Designing a nanobody against copper resistance protein NlpE

The target was copper resistance protein NlpE from Bizionia arctica, possibly a single domain of it: MLIGILFISCDKNDDEPSDCGCNSETNYTITETDSLIGKIYYRSQNSTYNNLYSIIYKEVQYSNSSTFMIVCNEDFLNNEFEDIKNSGESVEVKFSGDLKSICEKPNGPADISYYRIILTSIERL

The starting nanobody, numbered sequentially along its chain: EVQLVESGGGVVQPGGSLRLSCAASGSITSNNTRAWYRQAPGKQRELVALITSEGNIESADSVKGRFTISRVNAKDTVYLQMNSLRPEDTALYYCYMVLRRGYRATDYWGQGTLVTVSS

Predicted structure:
């Protein structure tokens, strides 16, 4: 009985969707027909979410605002972006995926929005 | 469509104060970030201060302790209180808004209000 109660309490946190992060509910879905273009790069300088790929999306070219989408499922990239990991360069990609809420905002300009993304397609341009 | 209108610029002596205002009109969602930028002759436009819809503030190091950004959401208005003004603060000051609808963002700029600090 008591062991069963303990097990039930622990299980809901491990198996249930989080309020934020890669296992949370999808806030927005980007489809292939949306034809979104972003710039993918490797995060090496931020104390939060370092050593992860991220896509920078701008609705209007040359705008000050941007949306950073930090990749959850990096295996999906199939090593096609190893060249930019060390170079610090970014490349244009056409992409789709499910956007999730971020748990902890990285240090950086406050006019940048952040999401986590589970990619469903990506094409290097 | 959103329109931003600045006011409060003028000529002041060093050490003086000014308060800039920027009123927004149009279709404005609650998820918006307000900021002031400035551009001195021959220089690039630079961020002065920024305030998010959640009230988080960023300021340029050159104005920290002297300039204070604030907002009154019921009026869709942002303010910049400028104290201890210096000649190097002379610039055209632009109001700025990022209006967010989900992951999409649209930038809006005012026409600018001139601040001149000189004796």
């Amino acid at each position: 009985m008591l062991i069963g109660i303990l097990f039930i309490s622990c299980d809901k946190n491990d198996d249930e969707p989080s309020d934020c992060g890669c296992n949370s509910e999808t806030n927005y879905t980007i489809t292939e027909t949306d034809s979104l273009i972003g710039k993918i790069y490797y995060r090496s300088q931020n104390s939060t979410y370092n050593n992860l790929y991220s896509i920078i999306y701008k609705e209007v070219q040359y705008s000050n605002s941007s949306t950073f989408m930090i990749v959850c499922n990096e295996d999906f990239l199939n090593n096609e972006f190893e060249d930019i990991k060390n170079s610090g360069e970014s490349v244009e990609v056409k992409f789709s995926g499910d956007l999730k809420s971020i748990c902890e905002k990285p240090n950086g300009p406050a006019d940048i929005s952040y999401y986590r993304i589970i990619l469903t397609s990506i094409e290097r341009l | 469509e959103v329109q931003l209108v600045e006011s409060g610029g003028g000529v002041v002596q060093p050490g003086g104060s000014l308060r800039l205002s920027c009123a927004a009109s149009g279709s404005i969602t609650s998820n918006n970030t307000r900021a002031w930028y400035r551009q001195a002759p021959g220089k690039q436009r630079e961020l002065v201060a920024l305030i998010t819809s959640e009230g988080n503030i960023e300021s340029a190091d050159s104005v920290k302790g002297r300039f204070t950004i604030s907002r009154v959401n019921a009026k869709d208005t942002v303010y910049l209180q400028m104290n201890s003004l210096r000649p190097e603060d002379t610039a055209l000051y632009y109001c700025y808004m990022v209006l967010r609808r989900g992951y999409r963002a649209t930038d809006y700029w005012g026409q600018g209000t001139l601040v001149t600090v000189s004796s």

All structures and outcomes here came from computer prediction and scoring, and none was measured in an experiment.

The first variant changed the binder's CDR3, with Y to V at position 96 and G to L at position 102. Y96 had rested against target N64, while G102 had only grazed target Y28 and Y115. The pair was predicted to be very damaging, and no reliable binding pose emerged. Lost aromatic packing or crowding where the glycine had been could explain it.

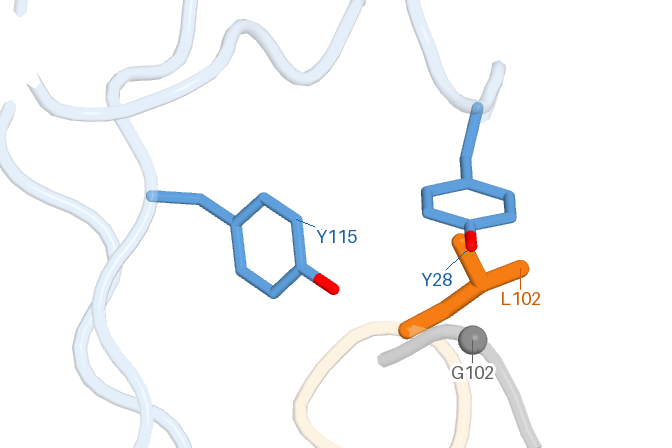
G to L at position 102 is overlaid on the earlier pose, with the old residue gray, the new one orange, and target Y28 and Y115 blue. Only one of the repeated predictions is pictured each time, with dashes for its possible hydrogen bonds; the description keeps to bonds found in a majority of the models.

Next came Y to L at position 96 with D to R at position 107. D107, also in CDR3, had touched target S63 and hydrogen bonded to N64 and S65. This variant was far inferior to the start by the score and could not be placed with confidence. Arginine was probably a poor substitute for a small hydrogen bond acceptor, though losing Y96 may also have mattered.

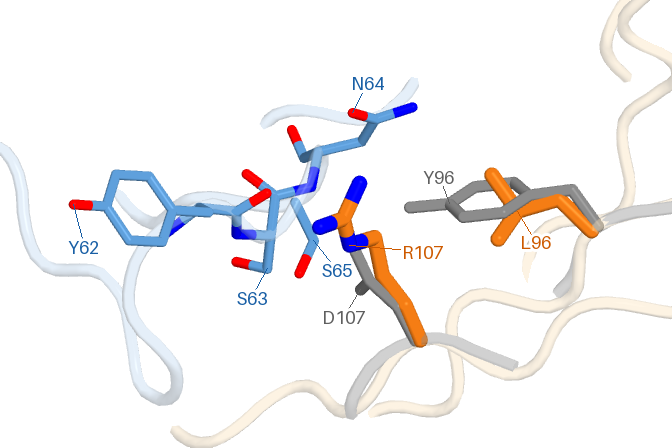
D to R at position 107 and Y to L at position 96 are overlaid on the earlier pose near target S63, N64 and S65.

Another variant combined E to Y at position 58 in CDR2 with V to K at position 98 in CDR3. E58 had hydrogen bonded to the backbone of target A110, and V98 had leaned on target S65. Predicted affinity was much lower. The pose was uncertain, but losing that bond or burying a lysine's charge were plausible costs.

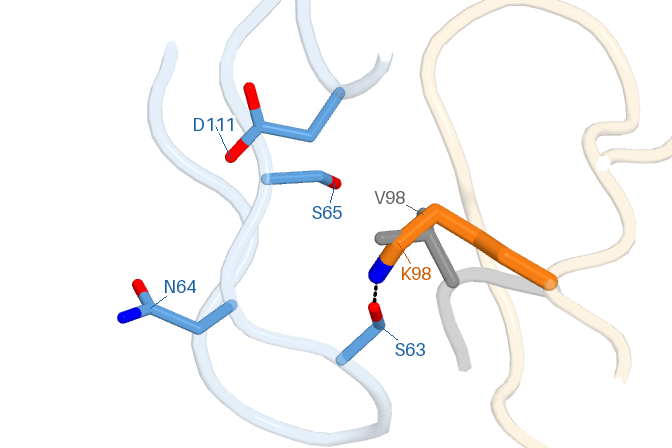
V to K at position 98 is shown with target S63, N64, S65 and D111.

Still on the starting design, S to T at position 53 was paired with A to L at position 105. S53 in CDR2 had no lasting contact, and A105 in CDR3 had just brushed target E59 and S65. The result was a better predicted binder, and both edits were kept. L105 lay against target S65 and S66, and binder W109 gained contact with target N64, although binder R100 lost its bond to the backbone of target D111. Since T53 still made no steady contact, leucine filling spare room seemed the likelier cause.

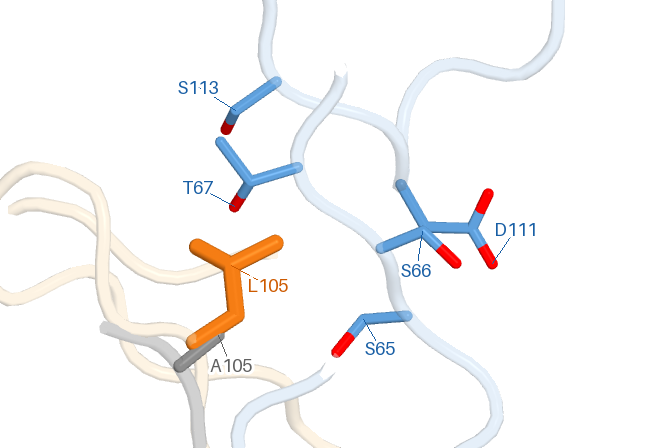
A to L at position 105 is shown with target S65, S66 and T67.

On that new background came N to D at position 31 and R to L at position 100. N31 in CDR1 had no regular partner, whereas R100 in CDR3 had hydrogen bonded to target S113. Together they were predicted to be very harmful, leaving no dependable pose. The lost bond or the shift toward negative charge may have contributed, but neither edit could be blamed alone.

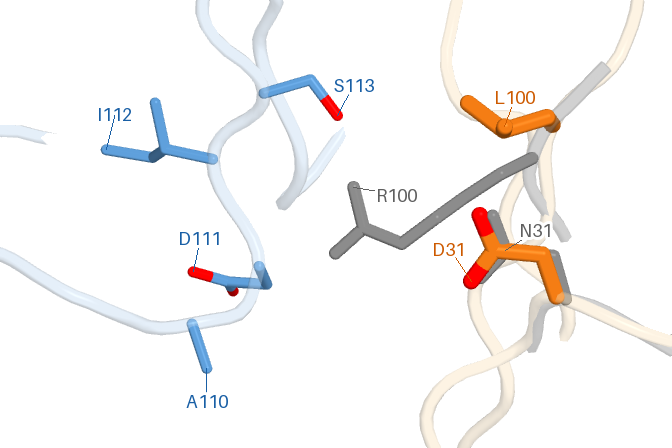
R to L at position 100 and N to D at position 31 are overlaid on the earlier pose with target D111 and S113.

The next edits were L to I at position 50 and Y to H at position 103. L50 in CDR2 had touched target A110. Y103 in CDR3 had nestled among target Y28, I30, L36, Y57, M69, L99 and Y115, with its backbone bonded to target T67. By the score this variant was far inferior, and its placement was unclear. A smaller, more polar histidine probably suited that hydrophobic pocket poorly.

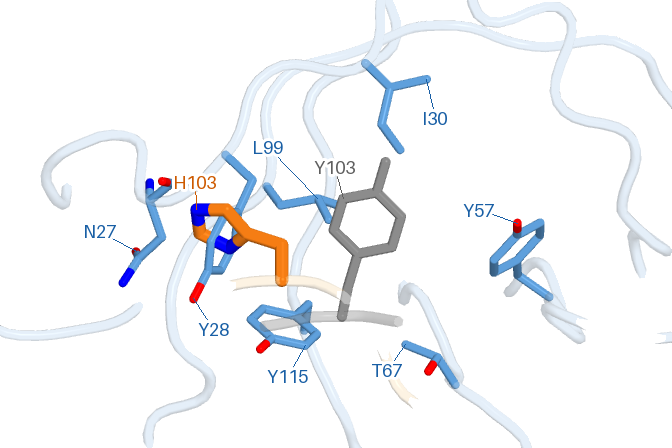
Y to H at position 103 is overlaid on the earlier pose among target Y28, I30, Y57 and Y115.

R to I at position 104 was then tried with L to P at position 105. R104 had formed a salt bridge with target E59 and a hydrogen bond with Y57, while L105 had covered target S65 and S66. Predicted affinity fell sharply, and no convincing complex formed. Isoleucine could not pair with the acid, and proline may have distorted CDR3.

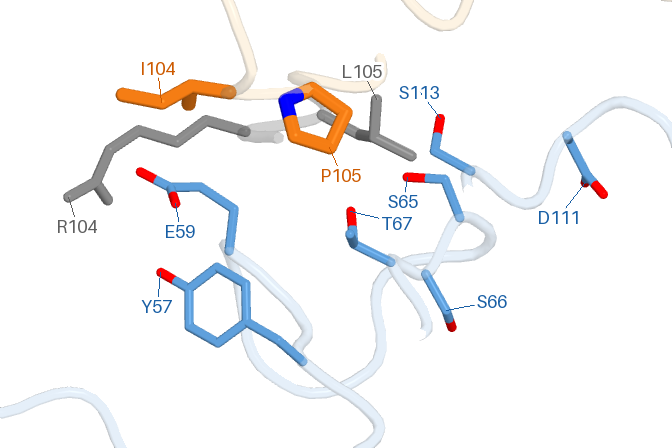
R to I at position 104 and L to P at position 105 are overlaid on the earlier pose near target Y57, E59, S65 and S66.

The following variant carried T to A at position 33 and L to Q at position 105. T33 in CDR1 had only skimmed target A110, and L105 had offered nonpolar contact to target S65 and S66. It was superior by the score and became the best design so far. Q105 kept those contacts and added hydrogen bonds with target E59 and T67, suggesting that an amide suited this polar patch better, though the edit was not tested alone. A33 lightly touched target D111. The pose also shifted: binder Y37 and Y96 moved from target N64 to Y62, R100 regained its bond to target D111, and R104 lost its bond to target Y57.

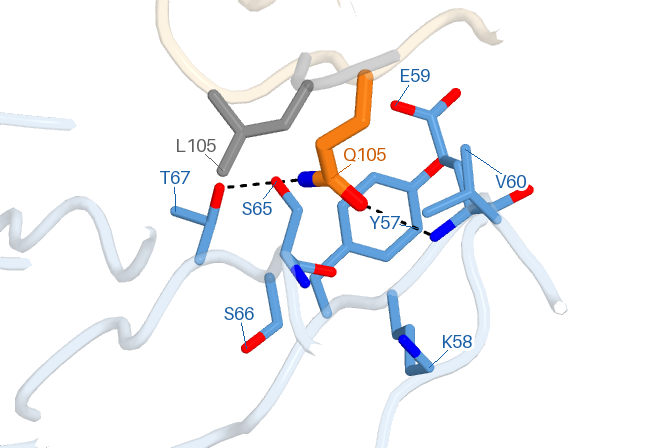
L to Q at position 105 is shown with target E59, S65, S66 and T67.

From there, N to L at position 56 was combined with Y to F at position 96. N56 in CDR2 had scarcely reached target A110, and Y96 had sat against target Y62 and S63. This was a much poorer predicted binder, with no trustworthy pose. The contacts did not explain it, since phenylalanine retained the ring.

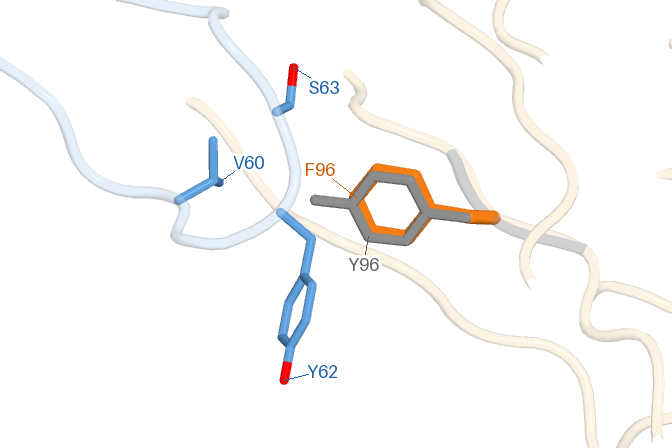
Y to F at position 96 is overlaid on the earlier pose beside target V60, Y62 and S63.

Then came R to Q at position 100 and Y to I at position 103. R100 had touched target D111 and bonded to its backbone, and Y103 had occupied the hydrophobic pocket. The edits were predicted to be severely damaging, and the binding geometry was unresolved. A branched isoleucine perhaps could not reach all the pocket walls that a flat ring had.

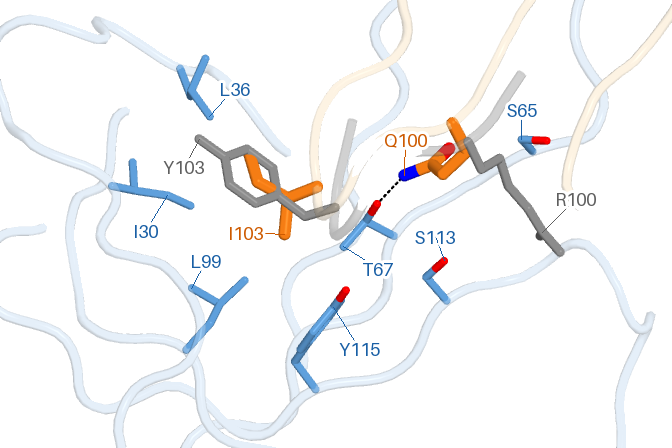
Y to I at position 103 and R to Q at position 100 are shown with target I30, L36, L99, S113 and Y115.

Another pairing was T to S at position 53 with Y to F at position 103. T53 had grazed target D111, while Y103 had filled the same pocket. Predicted affinity was far lower, without a credible pose. The tyrosine hydroxyl had shown no hydrogen bond, so the contacts gave no clear reason why such modest edits cost so much.

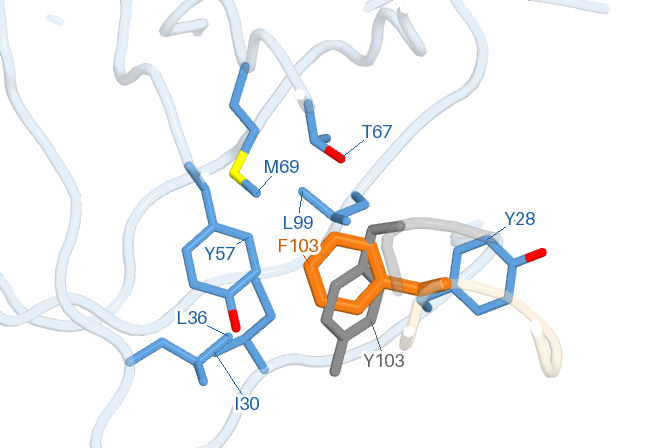
Y to F at position 103 is shown among target Y28, I30, Y57 and M69.

L to Y at position 50 was next tested with Y to R at position 96. L50 had been at the fringe of target D111, and Y96 had lain on target Y62 and S63. The variant was far inferior by the score. Y50 hydrogen bonded to target N64, and R96 to the backbone of target Q61 and Y62. Meanwhile binder R100 traded packing on target D111 for bonds to S66 and T67, and binder Q105 lost packing and a bond at target E59. The new bonds apparently did not repay that disruption.

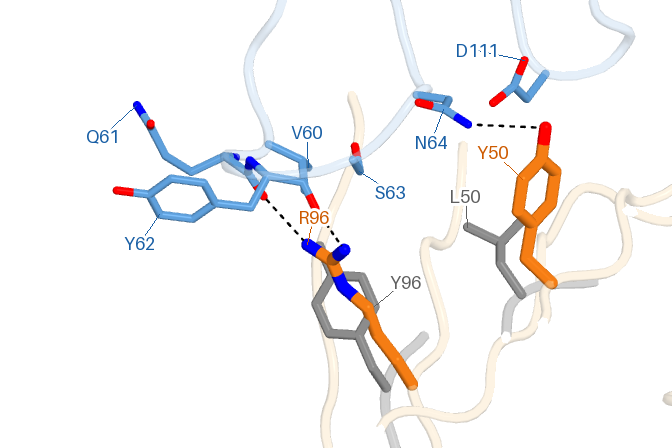
Y to R at position 96 and L to Y at position 50 are shown with target Q61, Y62 and N64.

The next variant made R to L at position 104 and Q to R at position 105. Both old residues had engaged target E59, and Q105 had also bonded to target T67. The combination was predicted to be strongly harmful and gave no settled pose. Moving the positive charge one position along probably replaced neither the salt bridge nor the glutamine's bonds.

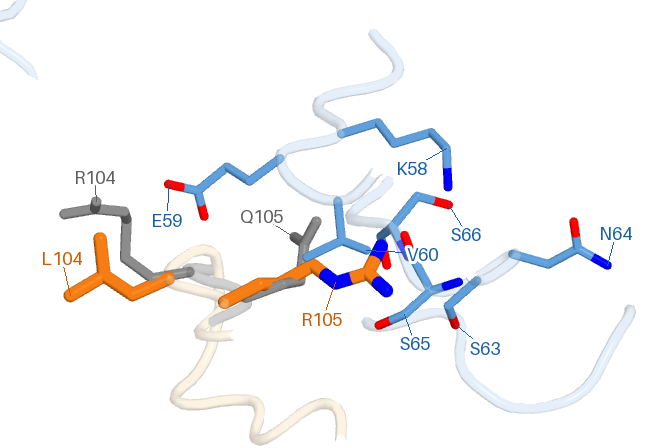
R to L at position 104 and Q to R at position 105 are overlaid on the earlier pose near target E59, S65 and S66.

T to Y at position 52 came with V to D at position 98. T52 in CDR2 had contacted target A110 and D111, and V98 had met target V60. A much poorer predicted binder resulted. Y52 touched target D111 and D98 hydrogen bonded to target S63 and S65, but binder R100 again swung toward target S66 and T67, and Q105 lost its bond to the backbone of target E59. Placing a charge at a nonpolar contact may have cost more than the new bonds returned.

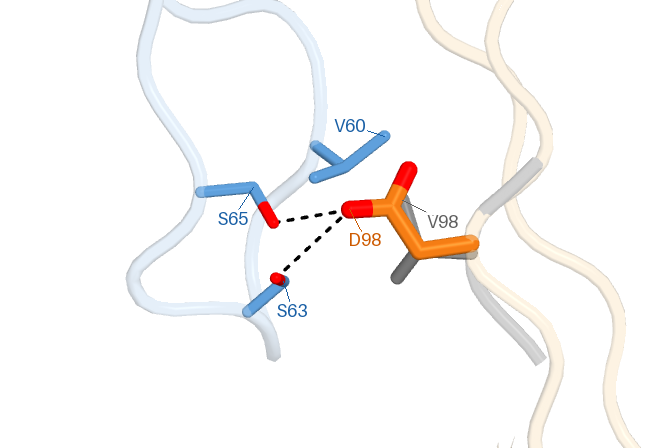
V to D at position 98 is shown with target V60, S63 and S65.

T to S at position 29 was then paired with R to L at position 100. T29 in CDR1 had no persistent contact, and R100 had touched target D111 and bonded to its backbone. Predicted affinity was higher, and both edits were carried forward. L100 rested on target D111, binder T53 gained packing there, and S29 stayed without a steady partner. Packing thus seemed sufficient at position 100. The same leucine's earlier poor showing may have reflected its companion edit at position 31 or the older pose.

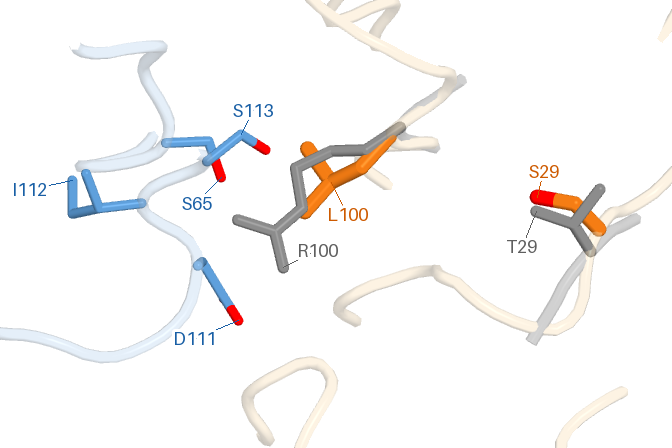
R to L at position 100 and T to S at position 29 are shown with target D111, I112 and S113.

That design received Y to R at position 96 and Q to Y at position 105. Y96 had pressed on target Y62 and S63, and Q105 had hydrogen bonded with target Y57, E59 and T67. The pair was predicted to be highly damaging, with no reliable pose. Tyrosine probably could not reproduce the glutamine's network, and the ring at position 96 was gone too.

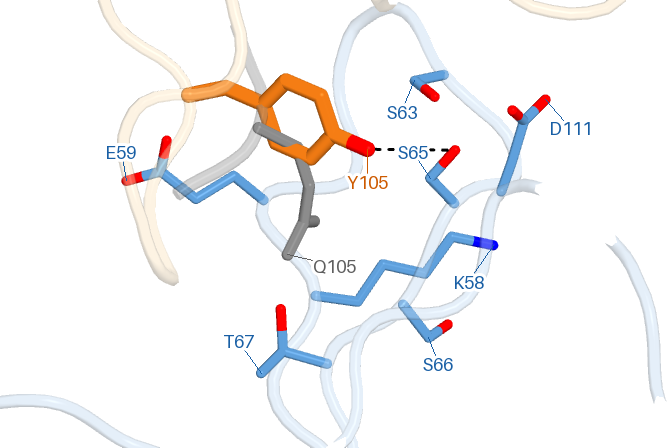
Q to Y at position 105 is shown with target E59, S65, S66 and T67.

The best design overall carried T to S at position 29, T to A at position 33, S to T at position 53, R to L at position 100 and A to Q at position 105. It was a far better predicted binder than the start, with a confidently modelled interface.

Its sequence: EVQLVESGGGVVQPGGSLRLSCAASGSISSNNARAWYRQAPGKQRELVALITTEGNIESADSVKGRFTISRVNAKDTVYLQMNSLRPEDTALYYCYMVLLRGYRQTDYWGQGTLVTVSS

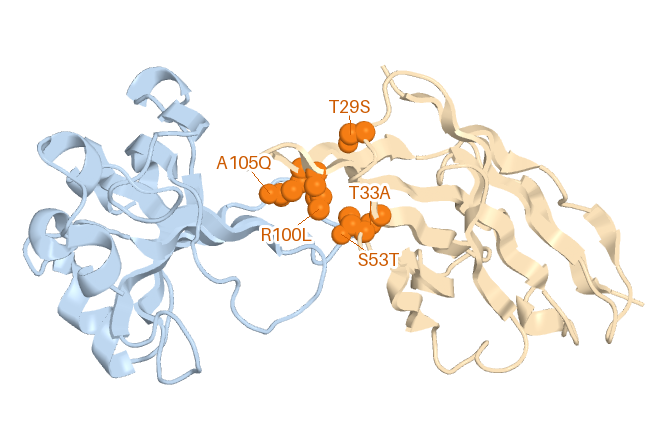
The final complex shows the target in pale blue and the binder in pale orange, with side chains that differ from the start as orange spheres.

The predictions favored an interface led by the binder's CDR3: tyrosine at 103 in the target's hydrophobic pocket, arginine at 104 against target E59, and glutamine at 105 bonding to target T67 and the backbone of Y57 and E59. Around that core, they favored binder Y37, Y96 and W109 on target Y62, a small nonpolar V98 on target V60, and binder T52, T53 and L100 around target D111, with binder E54 paired to target K105. They disfavored variants that replaced Y96, Y103 or R104, put a charge at 98, or put proline, arginine or tyrosine at 105, although each of those edits came with a second one. Extra hydrogen bonds brought no predicted benefit when the network around target E59 was weakened along the way.